The target is a PIN domain-containing protein from the Parcubacteria group.

Target sequence: MSYLLDSNILIDFLNGHKETYAWVADQRKAGSILKISFVSRIEVLSLSELKDSQIKQIEDFLNTFDMNPFVSLDILGTAAALRRKKLLTLGDATIAATAIVGRMTLVTNDKKMLKVAKELVPVLSV

Starting nanobody, numbered sequentially along the chain: QVQLVESGGGLVQAGGSLRLSCAASGSISPFGIRGWYRQAPGKQRELVAAIGALGRIRYADSVKGRFTLSRDNAKNTVYLQMNSLKPEDTAVYYCNVYQERDYWGQGTQVTVSS

In silico complex, binder last:
Amino acid sequence: MSYLLDSNILIDFLNGHKETYAWVADQRKAGSILKISFVSRIEVLSLSELKDSQIKQIEDFLNTFDMNPFVSLDILGTAAALRRKKLLTLGDATIAATAIVGRMTLVTNDKKMLKVAKELVPVLSV
Amino acid sequence: QVQLVESGGGLVQAGGSLRLSCAASGSISPFGIRGWYRQAPGKQRELVAAIGALGRIRYADSVKGRFTLSRDNAKNTVYLQMNSLKPEDTAVYYCNVYQERDYWGQGTQVTVSS
Repeated sequence: MSYLLDSNILIDFLNGHKETYAWVADQRKAGSILKISFVSRIEVLSLSELKDSQIKQIEDFLNTFDMNPFVSLDILGTAAALRRKKLLTLGDATIAATAIVGRMTLVTNDKKMLKVAKELVPVLSV
Repeated sequence: QVQLVESGGGLVQAGGSLRLSCAASGSISPFGIRGWYRQAPGKQRELVAAIGALGRIRYADSVKGRFTLSRDNAKNTVYLQMNSLKPEDTAVYYCNVYQERDYWGQGTQVTVSS
């Protein structure tokens, strides 16, 4: 089972949301493939509360997830189509497009993302 | 392995303060969740406060503004400063670490007399 984790799942994990932490741990024990978009890497490393001393630790955390090494034209085109609907930010549209093109289950706690993406790809909240 | 030892509990009059300490032996994951839970007689154990990897702290609504969680990473110790204590804060307070599973301390009794 392949899951694409939205940025808020990573942030909730790092903020000590126990249910999110436990879900990630359970999926790793089950051998599930946990992926992130490059957008999520940028968004997590962009958090204003991060101190320079924390960056290496957060990078190490992010490196424990599979990240697509390239962005295909299909992902770009799908993200652009989602952006034309004016329901998602550029980042959210790119994350959703990554899940759609990759046929992954999108994992997010964002209610807007859940609502918009559920018509196009399997979605899960934790 | 992680072992947790609480200290600082005791008897205090309403309106008073206590400071709980939780010393860890072993290695805390940098991504682990550290916090305090409490259990009053006849009730379920409930979260009091927790701190994650980013340093953001969550508090139960019932203690917000009165309790302060802090940590000293050099000493592998977390603290719970409890101010403006009320009789309803009476409970056994448990230090907790969650990483691959829950680790619990033995508990320390806090009793707030009216």

All structures and outcomes here are computed predictions, and binding has not been measured.

What happens when the nanobody takes D102->A in CDR3?

Result: Predicted affinity decreases. Binder D102 forms a salt bridge with target K18, whereas the short, uncharged alanine makes no lasting contact. A new backbone hydrogen bond from binder F31 to target Y21 does not appear to compensate.

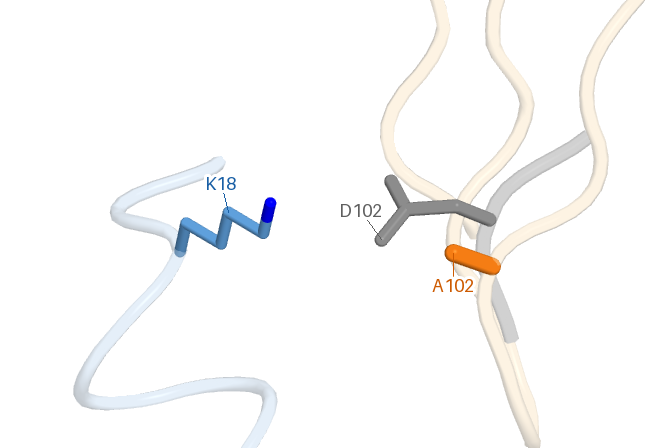
D102->A beside target K18, with the old side chain gray, the new one orange and the target blue. Throughout, dashed lines are the polar contacts of just the one model drawn; only those that persist from model to model count as bonds in the text.

How does the design respond to F31->N + I33->L + R58->E, across CDR1 and CDR2?

Result: The predicted loss is large. Originally, binder F31 rests against target L14, Q57 and F61, binder I33 against target G16, K18 and Y21, and binder R58 against target H17. The variant cannot be placed reliably on the target, and the blame cannot be divided among its mutations.

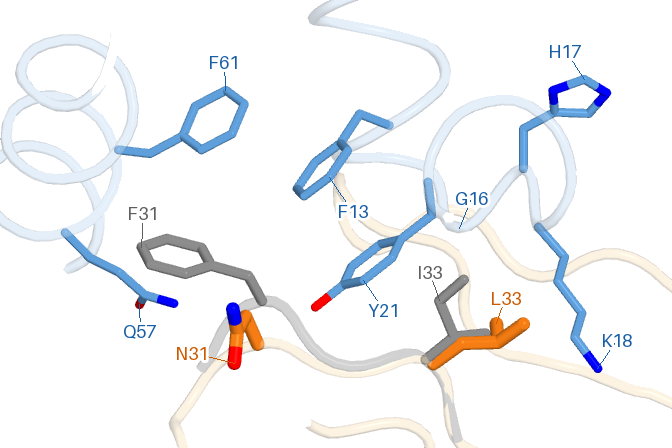
F31->N + I33->L laid onto the earlier pose, near target K18, Y21, Q57 and F61.

What does one extra methyl group in CDR1 do, with G32->A?

Result: Predicted binding is stronger, and A32 joins the best design so far. Both residues only graze target Y21, so contacts do not explain the gain. Alanine may steady the loop by restricting its backbone.

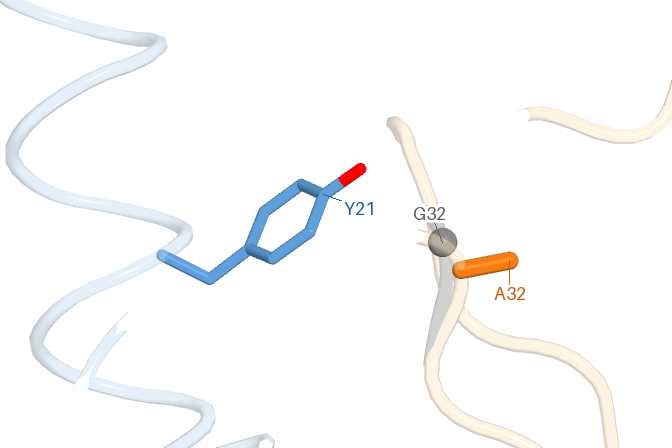
G32->A beside target Y21.

What if a ring replaces a charge in CDR2, with R56->Y?

Result: The mutation is predicted to be tolerated, without benefit, and is not kept. Arginine lies against target N15 and pairs with target E49; tyrosine retains only the N15 contact. The salt bridge therefore seems dispensable.

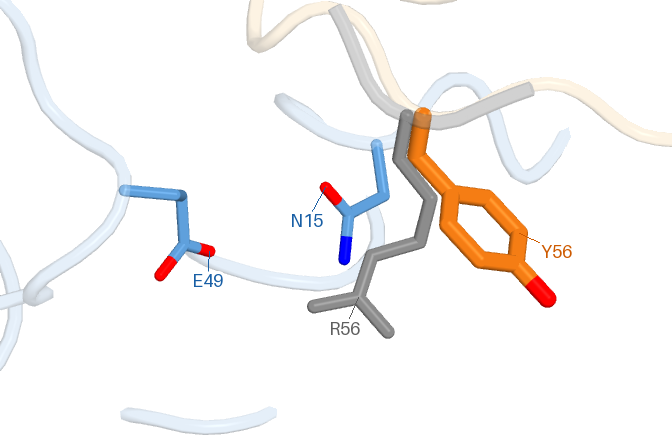
R56->Y with target N15 and E49.

How does G52->H fare in the same loop?

Result: It is predicted to be severely damaging. The glycine lightly brushes target L14, N15 and G16, and with histidine no dependable binding arrangement emerges. The loop probably approaches too closely to leave room for a ring.

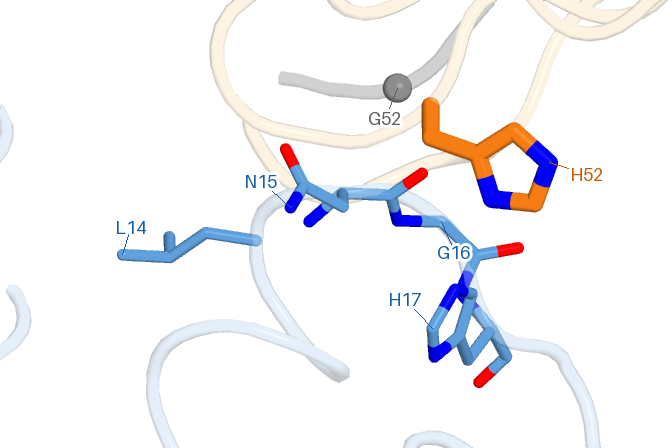
G52->H laid onto the earlier pose, near target L14, N15, G16 and H17.

What follows from P30->H in CDR1?

Result: Predicted binding is weaker. Histidine presses against target Q57, which proline only skims in this design, so more contact is not necessarily better. Proline's rigidity may matter for the loop's shape.

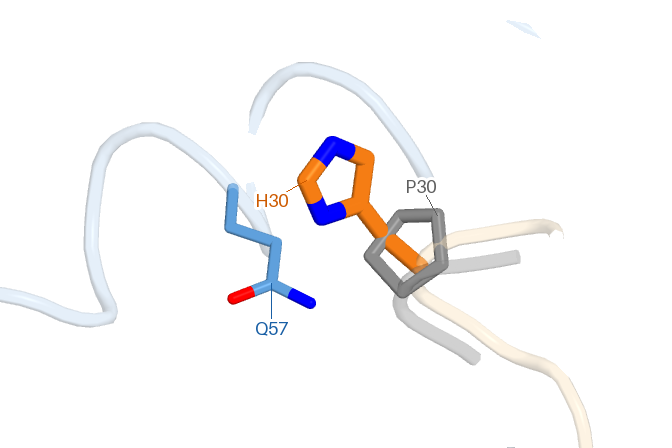
P30->H beside target Q57.

What about exchanging one positive side chain for another, with R56->K?

Result: This is a predicted gain, and K56 is carried forward. Lysine keeps the contact with target N15 and gives up the salt bridge to target E49. Tyrosine does the same without a gain, so these contacts leave lysine's advantage unexplained.

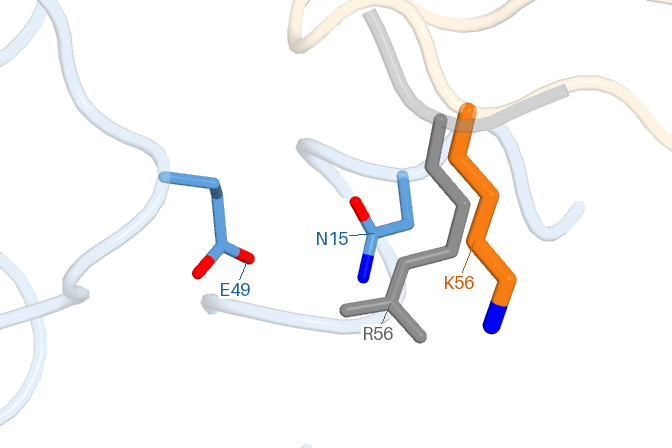
R56->K with target N15 and E49.

How does an amide compare with an acid in CDR3, with D102->N?

Result: The mutation is predicted to be harmful. The salt bridge to target K18 dwindles to a faint contact, although binder Y37 gains a hydrogen bond to that lysine. Since both alanine and the similarly sized asparagine fall short of aspartate, the negative charge is probably what counts.

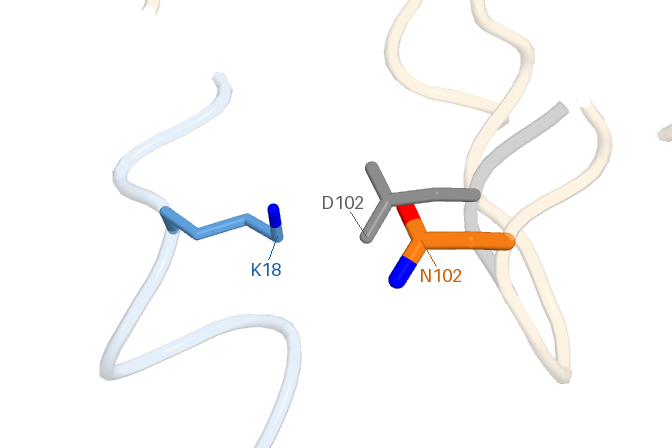
D102->N beside target K18.

What does a further increase in size do in CDR1, with A32->F?

Result: Predicted affinity decreases sharply. Alanine just reaches target Y21, while the phenylalanine variant has no credible placement. This position apparently accommodates a methyl group but not a bulky ring.

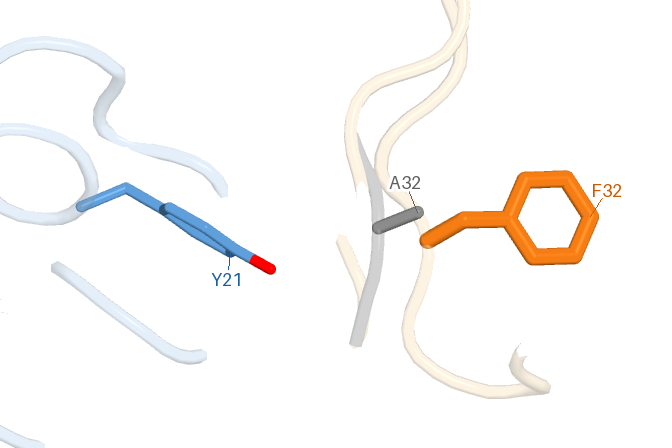
A32->F laid onto the earlier pose, beside target Y21.

What is the effect of removing a hydroxyl in CDR3, with Y98->F?

Result: It is predicted to be harmless but no better, so tyrosine stays. Either ring sits against target K18, Y21 and A22, suggesting that the aromatic surface does the work along this helix.

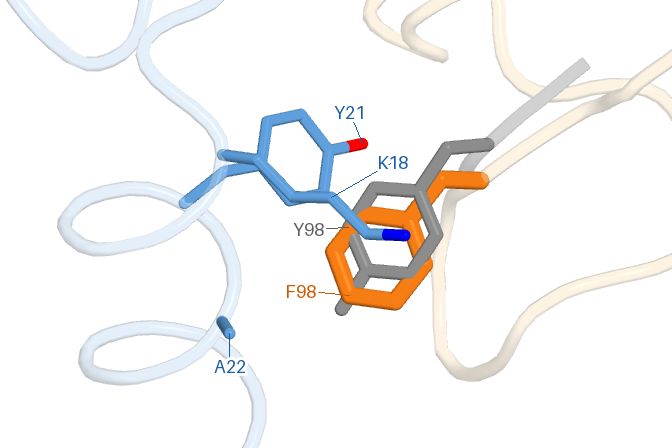
Y98->F with target K18, Y21 and A22.

And what of adding a hydroxyl in CDR1, with F31->Y?

Result: Predicted affinity increases, and Y31 enters the best design so far. The ring still lies against target Q57 and F61, though no longer L14, and now hydrogen-bonds to the backbone of both. Its own backbone bonds to target Y21, and binder Y37 gains a hydrogen bond to target K18. The hydroxyl plausibly helps by anchoring an already packed ring to polar backbone groups.

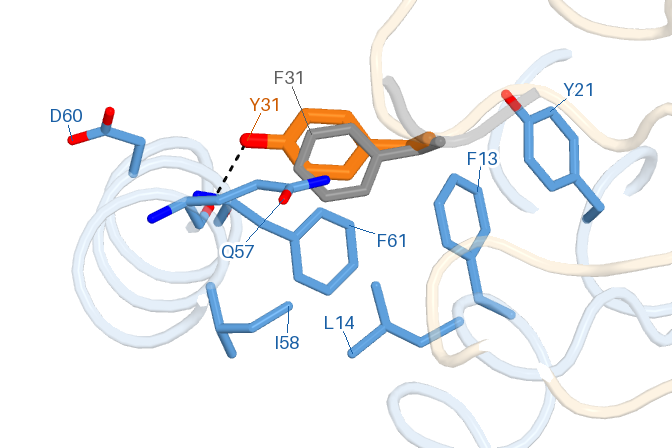
F31->Y among target residues including L14, Y21, Q57 and F61.

What comes of shortening a CDR1 side chain, with I28->V?

Result: Predicted binding is essentially unchanged, and isoleucine remains. Neither residue makes a persistent contact with the target, which fits the lack of effect.

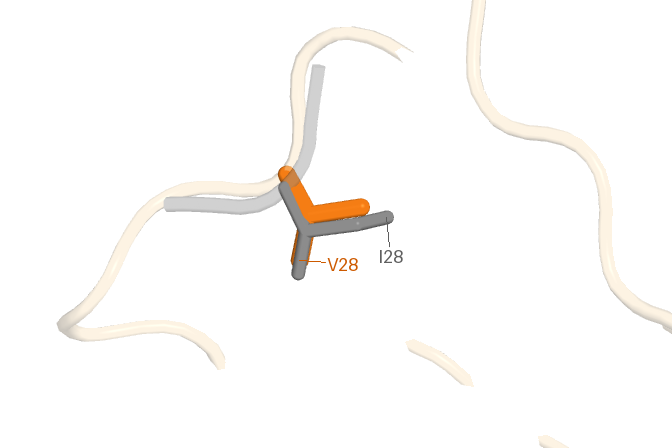
I28->V, with no target residue near enough to be drawn.

How does G52->L + R58->K + Y98->F perform, across CDR2 and CDR3?

Result: Predicted binding is far weaker. Beforehand, binder G52 skims target L14, N15 and G16, binder R58 grazes target G16, and binder Y98 covers target K18, Y21 and A22. Afterwards, no reliable complex is found. Y98->F is tolerated alone and G52->H is not, making crowding by L52 the likeliest cause, though it is not isolated.

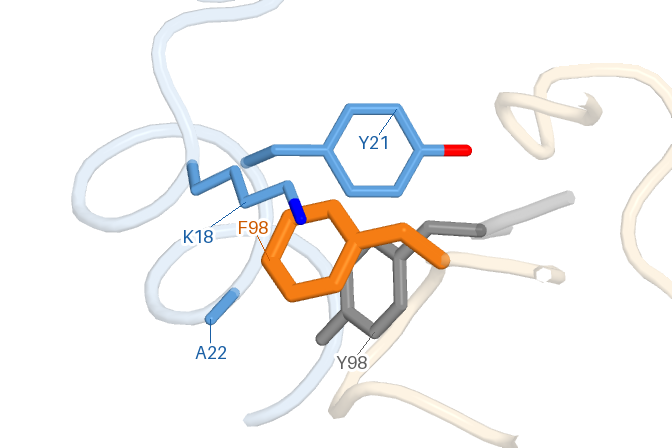
The Y98->F part of this variant, with target K18, Y21 and A22.

What would you expect from Y31->I + G52->N + R58->H, in CDR1 and CDR2?

Result: The combination brings a large predicted loss, with no trustworthy bound arrangement. Isoleucine cannot make tyrosine's side-chain hydrogen bonds to target Q57 and F61, asparagine adds bulk beside target L14, N15 and G16, and histidine replaces an arginine that hardly meets the target. The first two are plausible causes, but their effects cannot be separated.

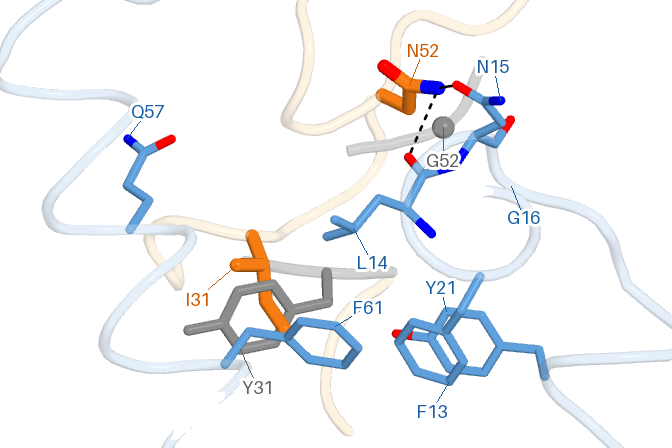
Y31->I + G52->N near target L14, N15, G16, Q57 and F61.

What happens if only a side chain's branching changes, with I33->L in CDR1?

Result: This is predicted to be very harmful. Isoleucine nestles against target G16, K18 and Y21, whereas leucine leaves the binder without a convincing placement. The two are equal in size and similarly hydrophobic, so shape seems decisive. This mutation could be enough to explain the loss with F31->N + I33->L + R58->E.

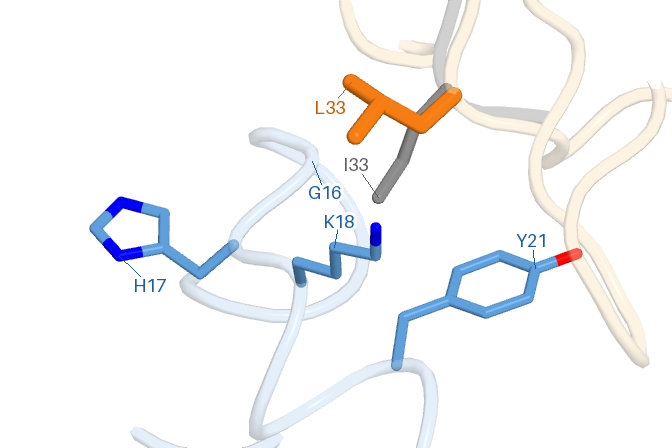
I33->L with target G16, H17, K18 and Y21.

Where does Y31->K + A53->V + Y98->H lead, with one mutation in each CDR?

Result: Predicted affinity decreases steeply, and the binder's position becomes uncertain. The variant replaces the tyrosine against target Q57 and F61 and the one against target K18, Y21 and A22. It also enlarges binder A53, which touches target L14 and shares a backbone hydrogen bond with it. Any of these could contribute.

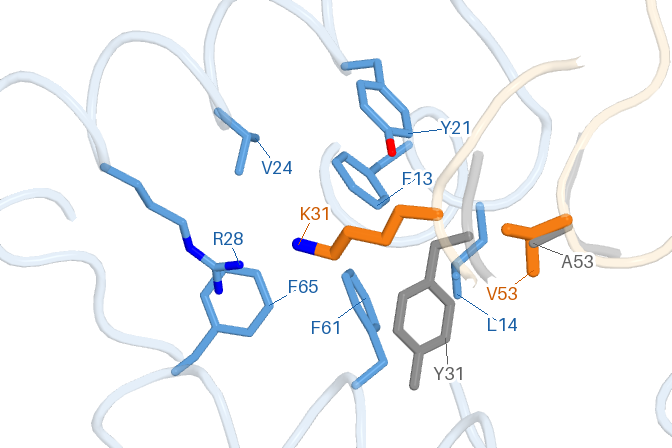
Y31->K + A53->V laid onto the earlier pose, near target F13, L14, Y21 and F61.

How does R58->K + E100->G + R101->E turn out, in CDR2 and CDR3?

Result: The set is predicted to be advantageous, and all three mutations are kept. Binder K58 loses arginine's faint contact with target G16, binder G100 newly brushes target Y21, A25 and K29, and position 101 has no steady contact before or after. The hydrogen bonds from binder Y31 to target Y21 and from binder Y37 to target K18 disappear. Glycine may let CDR3 settle nearer the helix, but the contacts give no clear explanation, and no single mutation can take the credit.

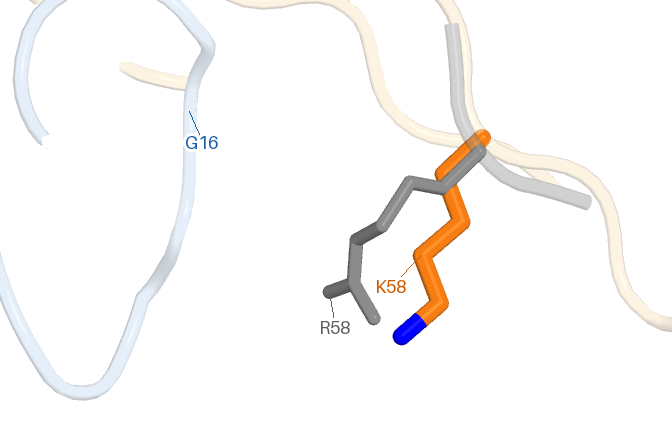
The R58->K part of this variant, beside target G16.

What does an aromatic ring do in place of a CDR1 serine, with S29->F?

Result: It gives a predicted loss, so serine stays. Both residues only graze target Y21. Nearby, binder Y31 gains contact with target F13 but loses its hydrogen bond to the backbone of target Q57, suggesting an indirect disturbance of that anchor.

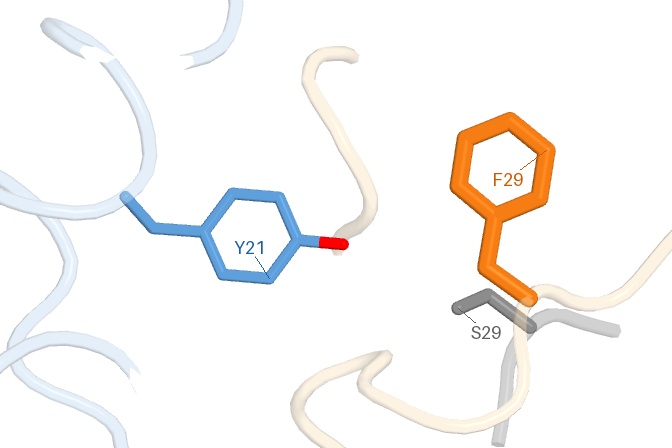
S29->F beside target Y21.

The best design overall carries F31->Y + G32->A + R56->K + R58->K + E100->G + R101->E. Its predicted binding is far stronger than that of the starting nanobody, and its interface is modelled with confidence.

Final sequence: QVQLVESGGGLVQAGGSLRLSCAASGSISPYAIRGWYRQAPGKQRELVAAIGALGKIKYADSVKGRFTLSRDNAKNTVYLQMNSLKPEDTAVYYCNVYQGEDYWGQGTQVTVSS

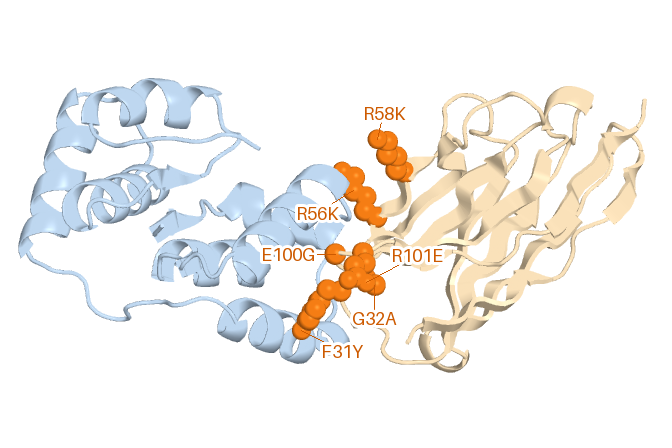
The final complex, with the target pale blue, the binder pale orange and the side chains that differ from the start as orange spheres.

What, then, does this target want from a binder? In CDR1, the predictions favor proline at 30 against target Q57, tyrosine at 31 for packing and hydrogen bonds with target Q57 and F61, a small alanine at 32, and isoleucine at 33 against target G16, K18 and Y21. In CDR2, they favor glycine at 52, next to the backbone hydrogen bonds that binder A53 and L54 make with target L14, and lysine at 56 against target N15. In CDR3, they favor tyrosine or phenylalanine at 98 along target K18, Y21 and A22, and a negatively charged aspartate at 102 to pair with target K18.

The same predictions argue against bulky side chains at binder positions 29, 32 and 52, histidine at 30, removing the charge at 102, and even the seemingly conservative leucine at 33.